Biochemist: The target is the sensory transduction regulator from Tsukamurella.

Target sequence: MSDPGARFDVLRRRLESALGTVVPLRRDGEGTIRIEFGEAPASVQVYELTDGIDVYAVTQVIALDLPLTDQLVSDVEAAGESVQFGTLRLMRREVSADLVLQYTFPASELGGDALRDFVAFLLSQGLNARKRLVA

Starting minibinder: SLDAREKAMQEEIDDIFKKLDEAREKLKKLKEAGVPKEEIKKIMLEPVNEAQILVAIAKDKVERNFPDNKEFHKLTDEQYAMVEELYKGVFN

Predicted starting complex, target first:
Amino acid sequence: MSDPGARFDVLRRRLESALGTVVPLRRDGEGTIRIEFGEAPASVQVYELTDGIDVYAVTQVIALDLPLTDQLVSDVEAAGESVQFGTLRLMRREVSADLVLQYTFPASELGGDALRDFVAFLLSQGLNARKRLVA
Amino acid sequence: SLDAREKAMQEEIDDIFKKLDEAREKLKKLKEAGVPKEEIKKIMLEPVNEAQILVAIAKDKVERNFPDNKEFHKLTDEQYAMVEELYKGVFN
Repeated sequence: MSDPGARFDVLRRRLESALGTVVPLRRDGEGTIRIEFGEAPASVQVYELTDGIDVYAVTQVIALDLPLTDQLVSDVEAAGESVQFGTLRLMRREVSADLVLQYTFPASELGGDALRDFVAFLLSQGLNARKRLVA
Repeated sequence: SLDAREKAMQEEIDDIFKKLDEAREKLKKLKEAGVPKEEIKKIMLEPVNEAQILVAIAKDKVERNFPDNKEFHKLTDEQYAMVEELYKGVFN
């Protein structure tokens, strides 16, 4: 049986290699990859979802401390309808909210340029949502 | 004021530690009860993902709004480490 920690480290390094040429990356803790992507940074976890299926799980912070209004709730719902990948989540408090985009995808067989381009596309989706909602 | 903003951020950080501790205790109880690993994954996926969301938000707030507060950086770094341990405990 292979060492699961070593397997996940390979997947982390693959992601770092693919993205490191175009965006700043760092590690927070020992296994969380943080991606700087304009105004909407992201964090990536790597884990085995089910037997033989490892995933990259991405949480992108879209906006912080938005005034919680009926208009904001309506605007987030409308923006969520045009999100092609992932889930746009409004994390509510009493008078304010934070907005995140969360998505998960298989960590198999994508490499190099394809992985870079796919992740850049997903992160750009988050920036477009931010531009629509914070403009 | 700055003091009010720092108090609110500390309360948010404290609430996140509470949620992380609750998730850790839930995982411990499931393992002690002998719940099968695939069922533990199903039960814990959303709690762990939600904890990750909250920590990512807190880290970003600290970096943007409290860049010189070394204690807040330390605490949110600790929270990231706790989330990582939760993912390992559930999925590895």

Structural biologist: Every structure and binding outcome here is a computed prediction, not a measurement.

Biochemist: True or false: the binder's E50I/K59Y/Y87A variant would outperform our baseline, the starting design.

Structural biologist: False, it is predicted to do far worse. Originally, Y87 rests against target Q45 and Y47, K59 sits near the like-charged target R26, and E50 grazes target M91. The variant has no reliable placement, so its contacts cannot tell us which substitution is responsible.

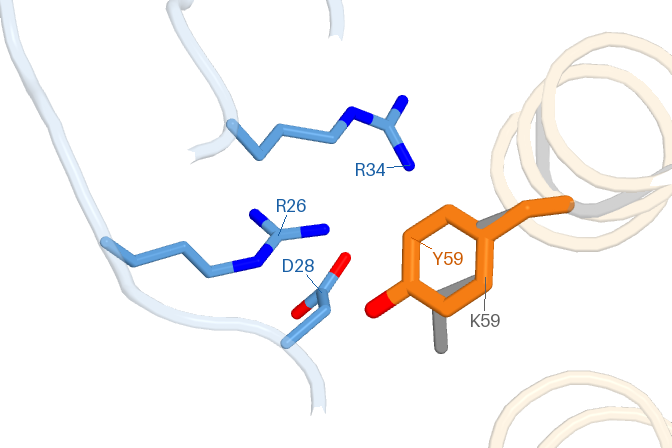
K59Y overlaid on the baseline pose near target R26, D28 and R34, with the old side chain gray, the new one orange and target residues blue. The close-ups each come from a single predicted structure, whose polar contacts are dashed; only those that persist from model to model count as bonds in the text.

Biochemist: Rate L45M/I53A/V83L as positive, negative or null for affinity.

Structural biologist: Positive, by prediction, so this becomes the baseline. In binder helix 2, I53 lay against target strand residues T59, R89, M91, V100 and Q102. Alanine keeps M91 and V100, while binder N49 gains a backbone hydrogen bond to target Q102, and binder Q52 and L54 gain packing. A smaller residue may let the helix settle closer. M45 and L83 touch the target only lightly, but either could contribute.

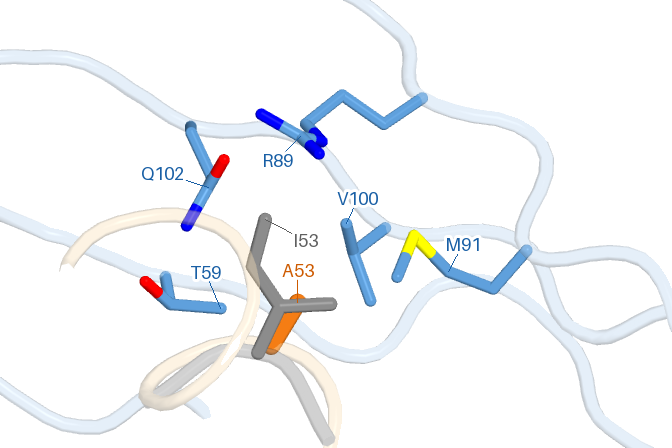
I53A beside target T59, R89, M91, V100 and Q102.

Biochemist: Tell me plainly whether N49Y/A56L/K61W helps or harms binding.

Structural biologist: It harms predicted binding. Y49 adds hydrogen bonds to target Y47 and T104, and L56 presses against target S43, T59 and V61, which alanine only brushed. However, W61 gives up lysine's salt bridges to target D65 and D98. That loss, or the combined bulk, may outweigh the added contacts.

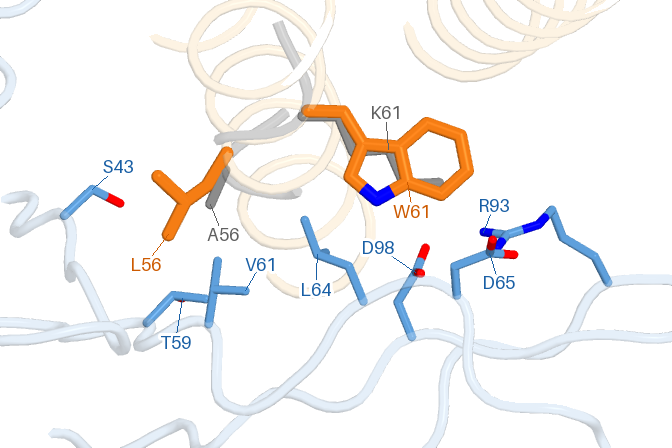
A56L/K61W with target S43, T59, V61, D65 and D98.

Biochemist: For E46K/I57M/L83I, which way does binding move?

Structural biologist: Sharply downward in the model. Reversing the charge at binder position 46 removes its salt bridge to target R89, a plausible cause. M57 adds contact with target V61, but binder Q52 and A53 lose some packing and D60 loses its salt bridge, suggesting a shifted helix. I83 still just skims target Q45.

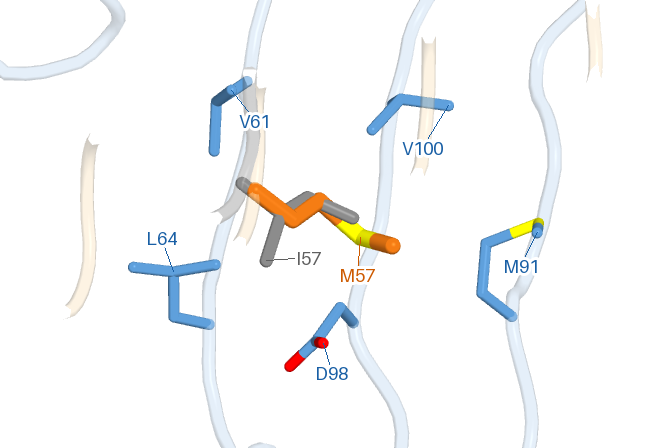
I57M among target V61, L64, M91, D98 and V100.

Biochemist: Following A56E, how does the binder compare with the baseline?

Structural biologist: It is expected to bind comparably. Where alanine made little contact, glutamate forms a salt bridge with target R34 and a hydrogen bond to target S43. The cost of stripping water from the carboxylate may cancel those gains. Alanine stays.

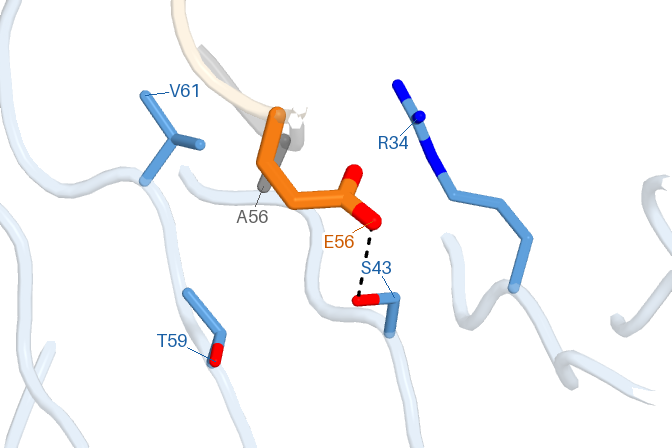
A56E near target R34, S43, T59 and V61.

Biochemist: True or false: F91Y would outperform the baseline.

Structural biologist: False, the prediction is a tie. Either ring, at the end of binder helix 3, lies against target Y47. Tyrosine also reaches target L49, but binder Q52 loses its packing against target Q45.

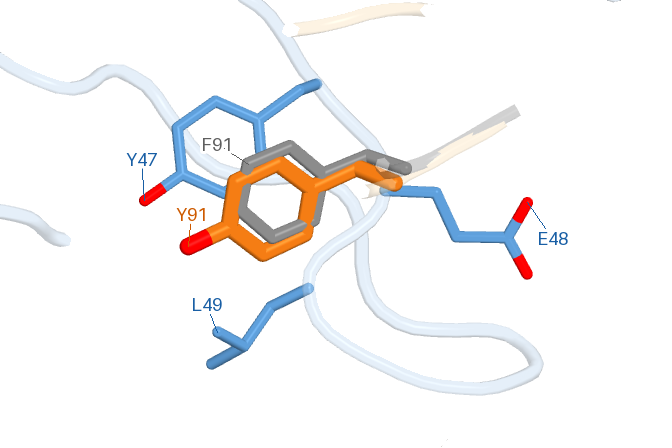
F91Y beside target Y47, E48 and L49.

Biochemist: Is F91H positive, negative or null for affinity?

Structural biologist: Most likely null, as modelled. Histidine keeps the contact with target Y47 and hydrogen-bonds to the target backbone at E48 and L49. Elsewhere, binder K61 and E63 lose salt bridges to target D65 and R34 respectively, perhaps offsetting this. Phenylalanine stays.

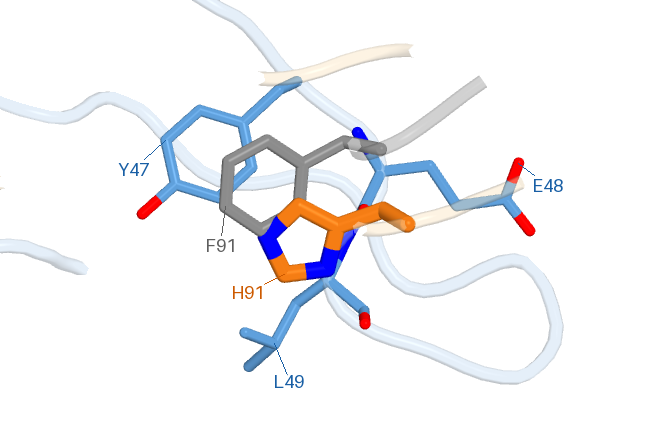
F91H beside target Y47, E48 and L49.

Biochemist: Does Y87V help or harm?

Structural biologist: It helps predicted binding and joins the baseline. Tyrosine in helix 3 covered target Q45 and Y47, whereas valine keeps only Y47. This substitution comes alone, so the credit is its own. A compact hydrophobic group may fit this strand more comfortably, though no new contact explains the gain.

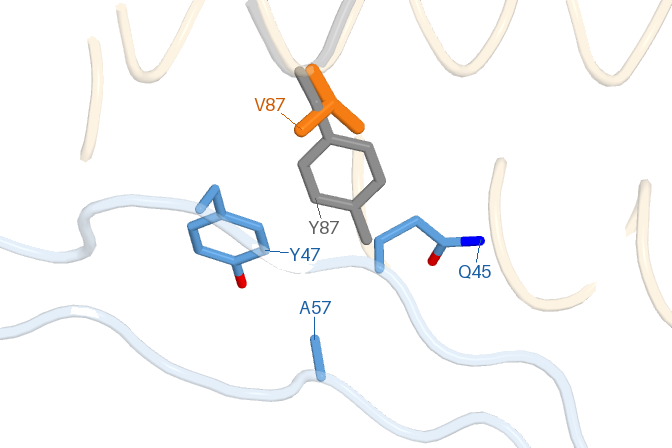
Y87V facing target Q45, Y47 and A57.

Biochemist: For E50P/A53S/R64K, give the direction of any change in binding.

Structural biologist: Steeply downward, by prediction, with no dependable bound arrangement. In the baseline, E50 brushes target R89 and M91, A53 meets target M91 and V100, and R64 pairs with target E39. Proline could disrupt helix 2, and serine puts a hydroxyl against a greasy patch, but neither explanation is isolated.

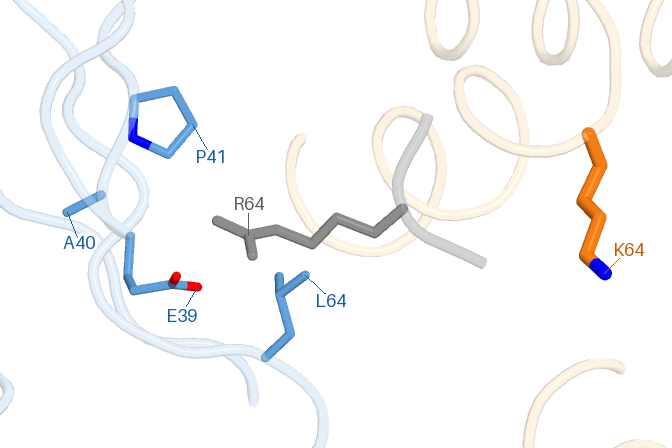
R64K overlaid on the baseline pose near target E39, A40, P41 and L64.

Biochemist: After E50R/Q52E/Y80V, how does the design compare?

Structural biologist: It is predicted to bind far worse and cannot be placed with confidence. Baseline Q52 hydrogen-bonds to target Q45, and Y80 leans on target D28 and T32. Both interactions could suffer, and arginine at binder position 50 might repel target R89.

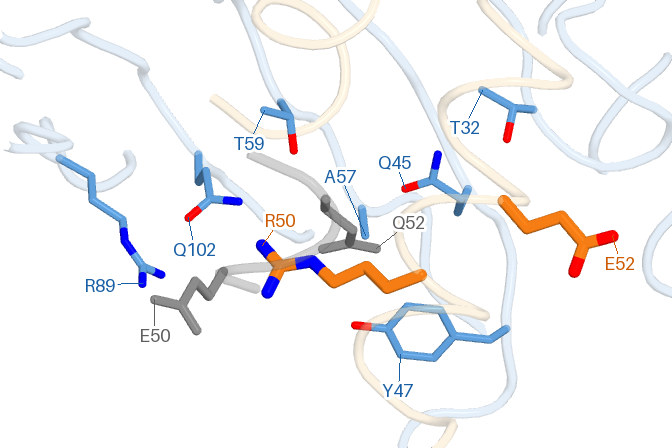
Q52E/E50R overlaid on the baseline pose near target Q45, Y47, R89 and Q102.

Biochemist: True or false: A51L/D60E/E63K would beat the baseline.

Structural biologist: False, they are expected to tie. E60 keeps its packing against target P41, V61 and L64 but loses the salt bridge to target R34. K63 trades bridges with target R26 and R34 for one with target E36. Position 51 stays off the interface. These charge pairs appear negotiable.

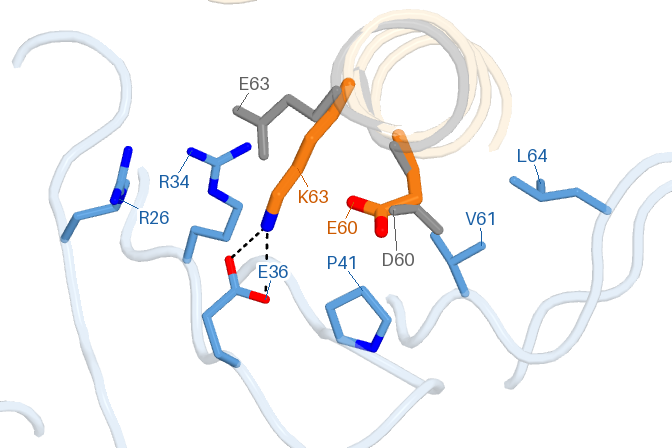
D60E/E63K with target R26, R34, E36, P41, V61 and L64.

Biochemist: How would you rate A4E/Q52M/V87I for affinity?

Structural biologist: Null, according to the prediction. M52 replaces glutamine's hydrogen bond to target Q45 with broader packing across target Q45, Y47 and A57, possibly an even exchange. I87 reaches target Q45 as well as Y47, and position 4 makes no lasting contact either way.

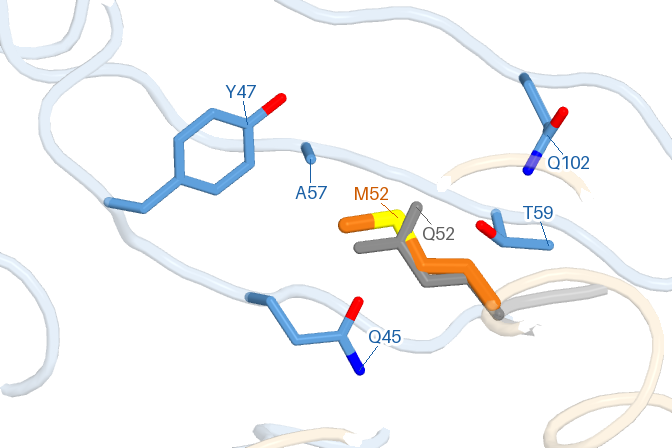
Q52M near target Q45, Y47 and A57.

Biochemist: Plainly, does D60E/N65R/N92G help or harm?

Structural biologist: Neither, really, in the model. E60 preserves aspartate's contacts this time. R65 turns a glancing contact with target D65 into a salt bridge, while G92 loosens the binder tail's contact with target F8. Gain and loss may balance.

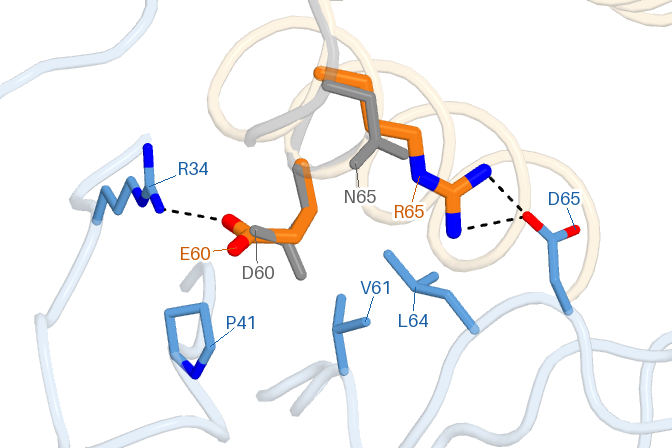
D60E/N65R with target R34, P41, V61, L64 and D65.

Biochemist: Which way does binding go with D3E/D60V/Y80L?

Structural biologist: Upward, by prediction, making this the baseline. V60 gives up the salt bridge to target R34 but still sits against target P41, V61 and L64, a nonpolar patch that should suit valine. L80 keeps tyrosine's contacts with target D28 and T32, and nearby binder E84 gains hydrogen bonds to T32. Position 3 stays clear of the target. No substitution can take sole credit.

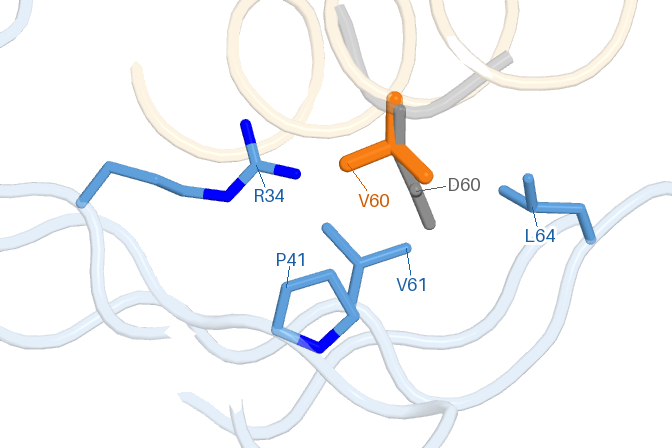
D60V against target R34, P41, V61 and L64.

Biochemist: Following A53L/L54F/L80K, how does the binder compare?

Structural biologist: Its computed binding is worse. L53 adds contact with target R89, F54 stays on target M91, and K80 gains a salt bridge to target D28. Binder I57, however, loses target L64. Extra bulk may prop helix 2 away, which would fit the earlier design where alanine replaces isoleucine.

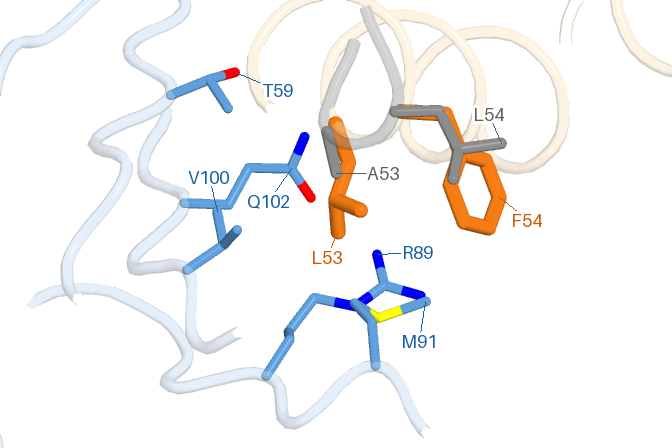
A53L/L54F beside target R89, M91 and V100.

Biochemist: True or false: D14E/V60E/E63K would outperform the baseline.

Structural biologist: False, a tie is predicted. E60 restores the bridge to target R34 and retains valine's packing. K63 pairs with target E36 but now faces like charges at target R26 and R34, and position 14 has no stable contact. Valine thus looks dispensable, hinting that Y80L matters in the earlier gain.

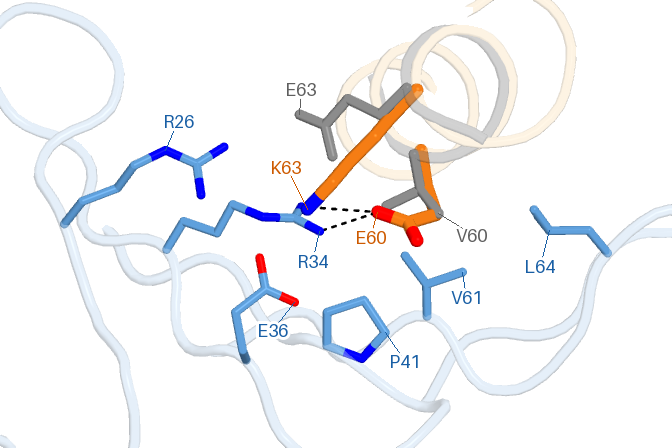
V60E/E63K with target R26, R34, E36, P41, V61 and L64.

Biochemist: Rate L54D/K59A/V87I as positive, negative or null.

Structural biologist: Null is the expectation. D54 largely lets go of target M91, A59 drops a faint contact with target D28, and I87 adds target Q45. These changes may be minor, or may offset one another.

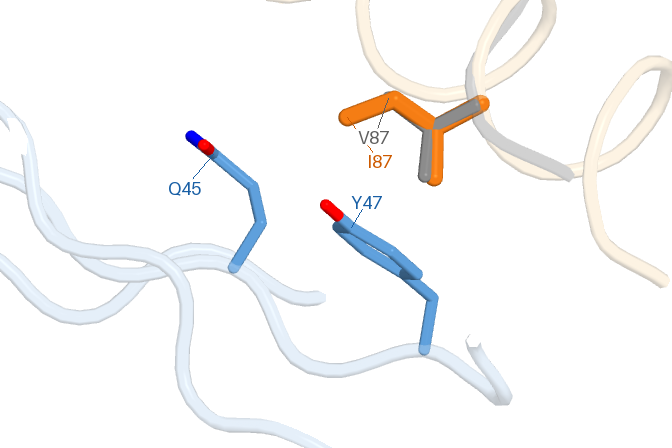
V87I facing target Q45 and Y47.

Biochemist: Which design ranks highest overall?

Structural biologist: The one carrying D3E/L45M/I53A/D60V/Y80L/V83L/Y87V, which is predicted to bind far better than the start, with a confidently modelled interface.

Its sequence: SLEAREKAMQEEIDDIFKKLDEAREKLKKLKEAGVPKEEIKKIMMEPVNEAQALVAIAKVKVERNFPDNKEFHKLTDEQLAMLEELVKGVFN

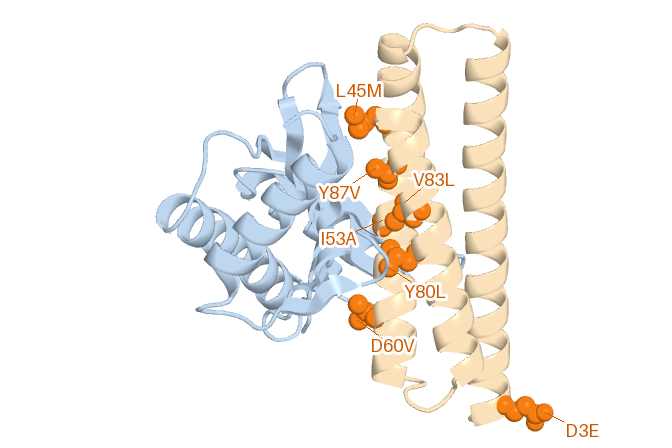
The whole final complex, with the target pale blue, the binder pale orange and side chains that differ from the start as orange spheres.

Biochemist: What does this target want from a binder?

Structural biologist: The predictions favor compact nonpolar side chains on two helices laid against the target's strands. On helix 2, that means a small A53 against target M91 and V100, I57 on the adjoining hydrophobic surface, and a residue at 60, valine or glutamate, covering target P41, V61 and L64. On helix 3, they favor L80 against target D28 and T32, with valine or isoleucine at 87 and a ring at 91 against target Y47. Only Y87V is shown to improve the prediction by itself.

Around that core, the best design keeps binder E46 paired with target R89, and binder K61 with target D65 and D98. Designs that replace those binder residues, enlarge A53 or replace E50 all rank lower, though always with other substitutions present, so these are changes to avoid provisionally. Extra polar contacts from binder positions 56, 65 and 91 bring no predicted gain, which suggests that fit matters more here than adding interactions.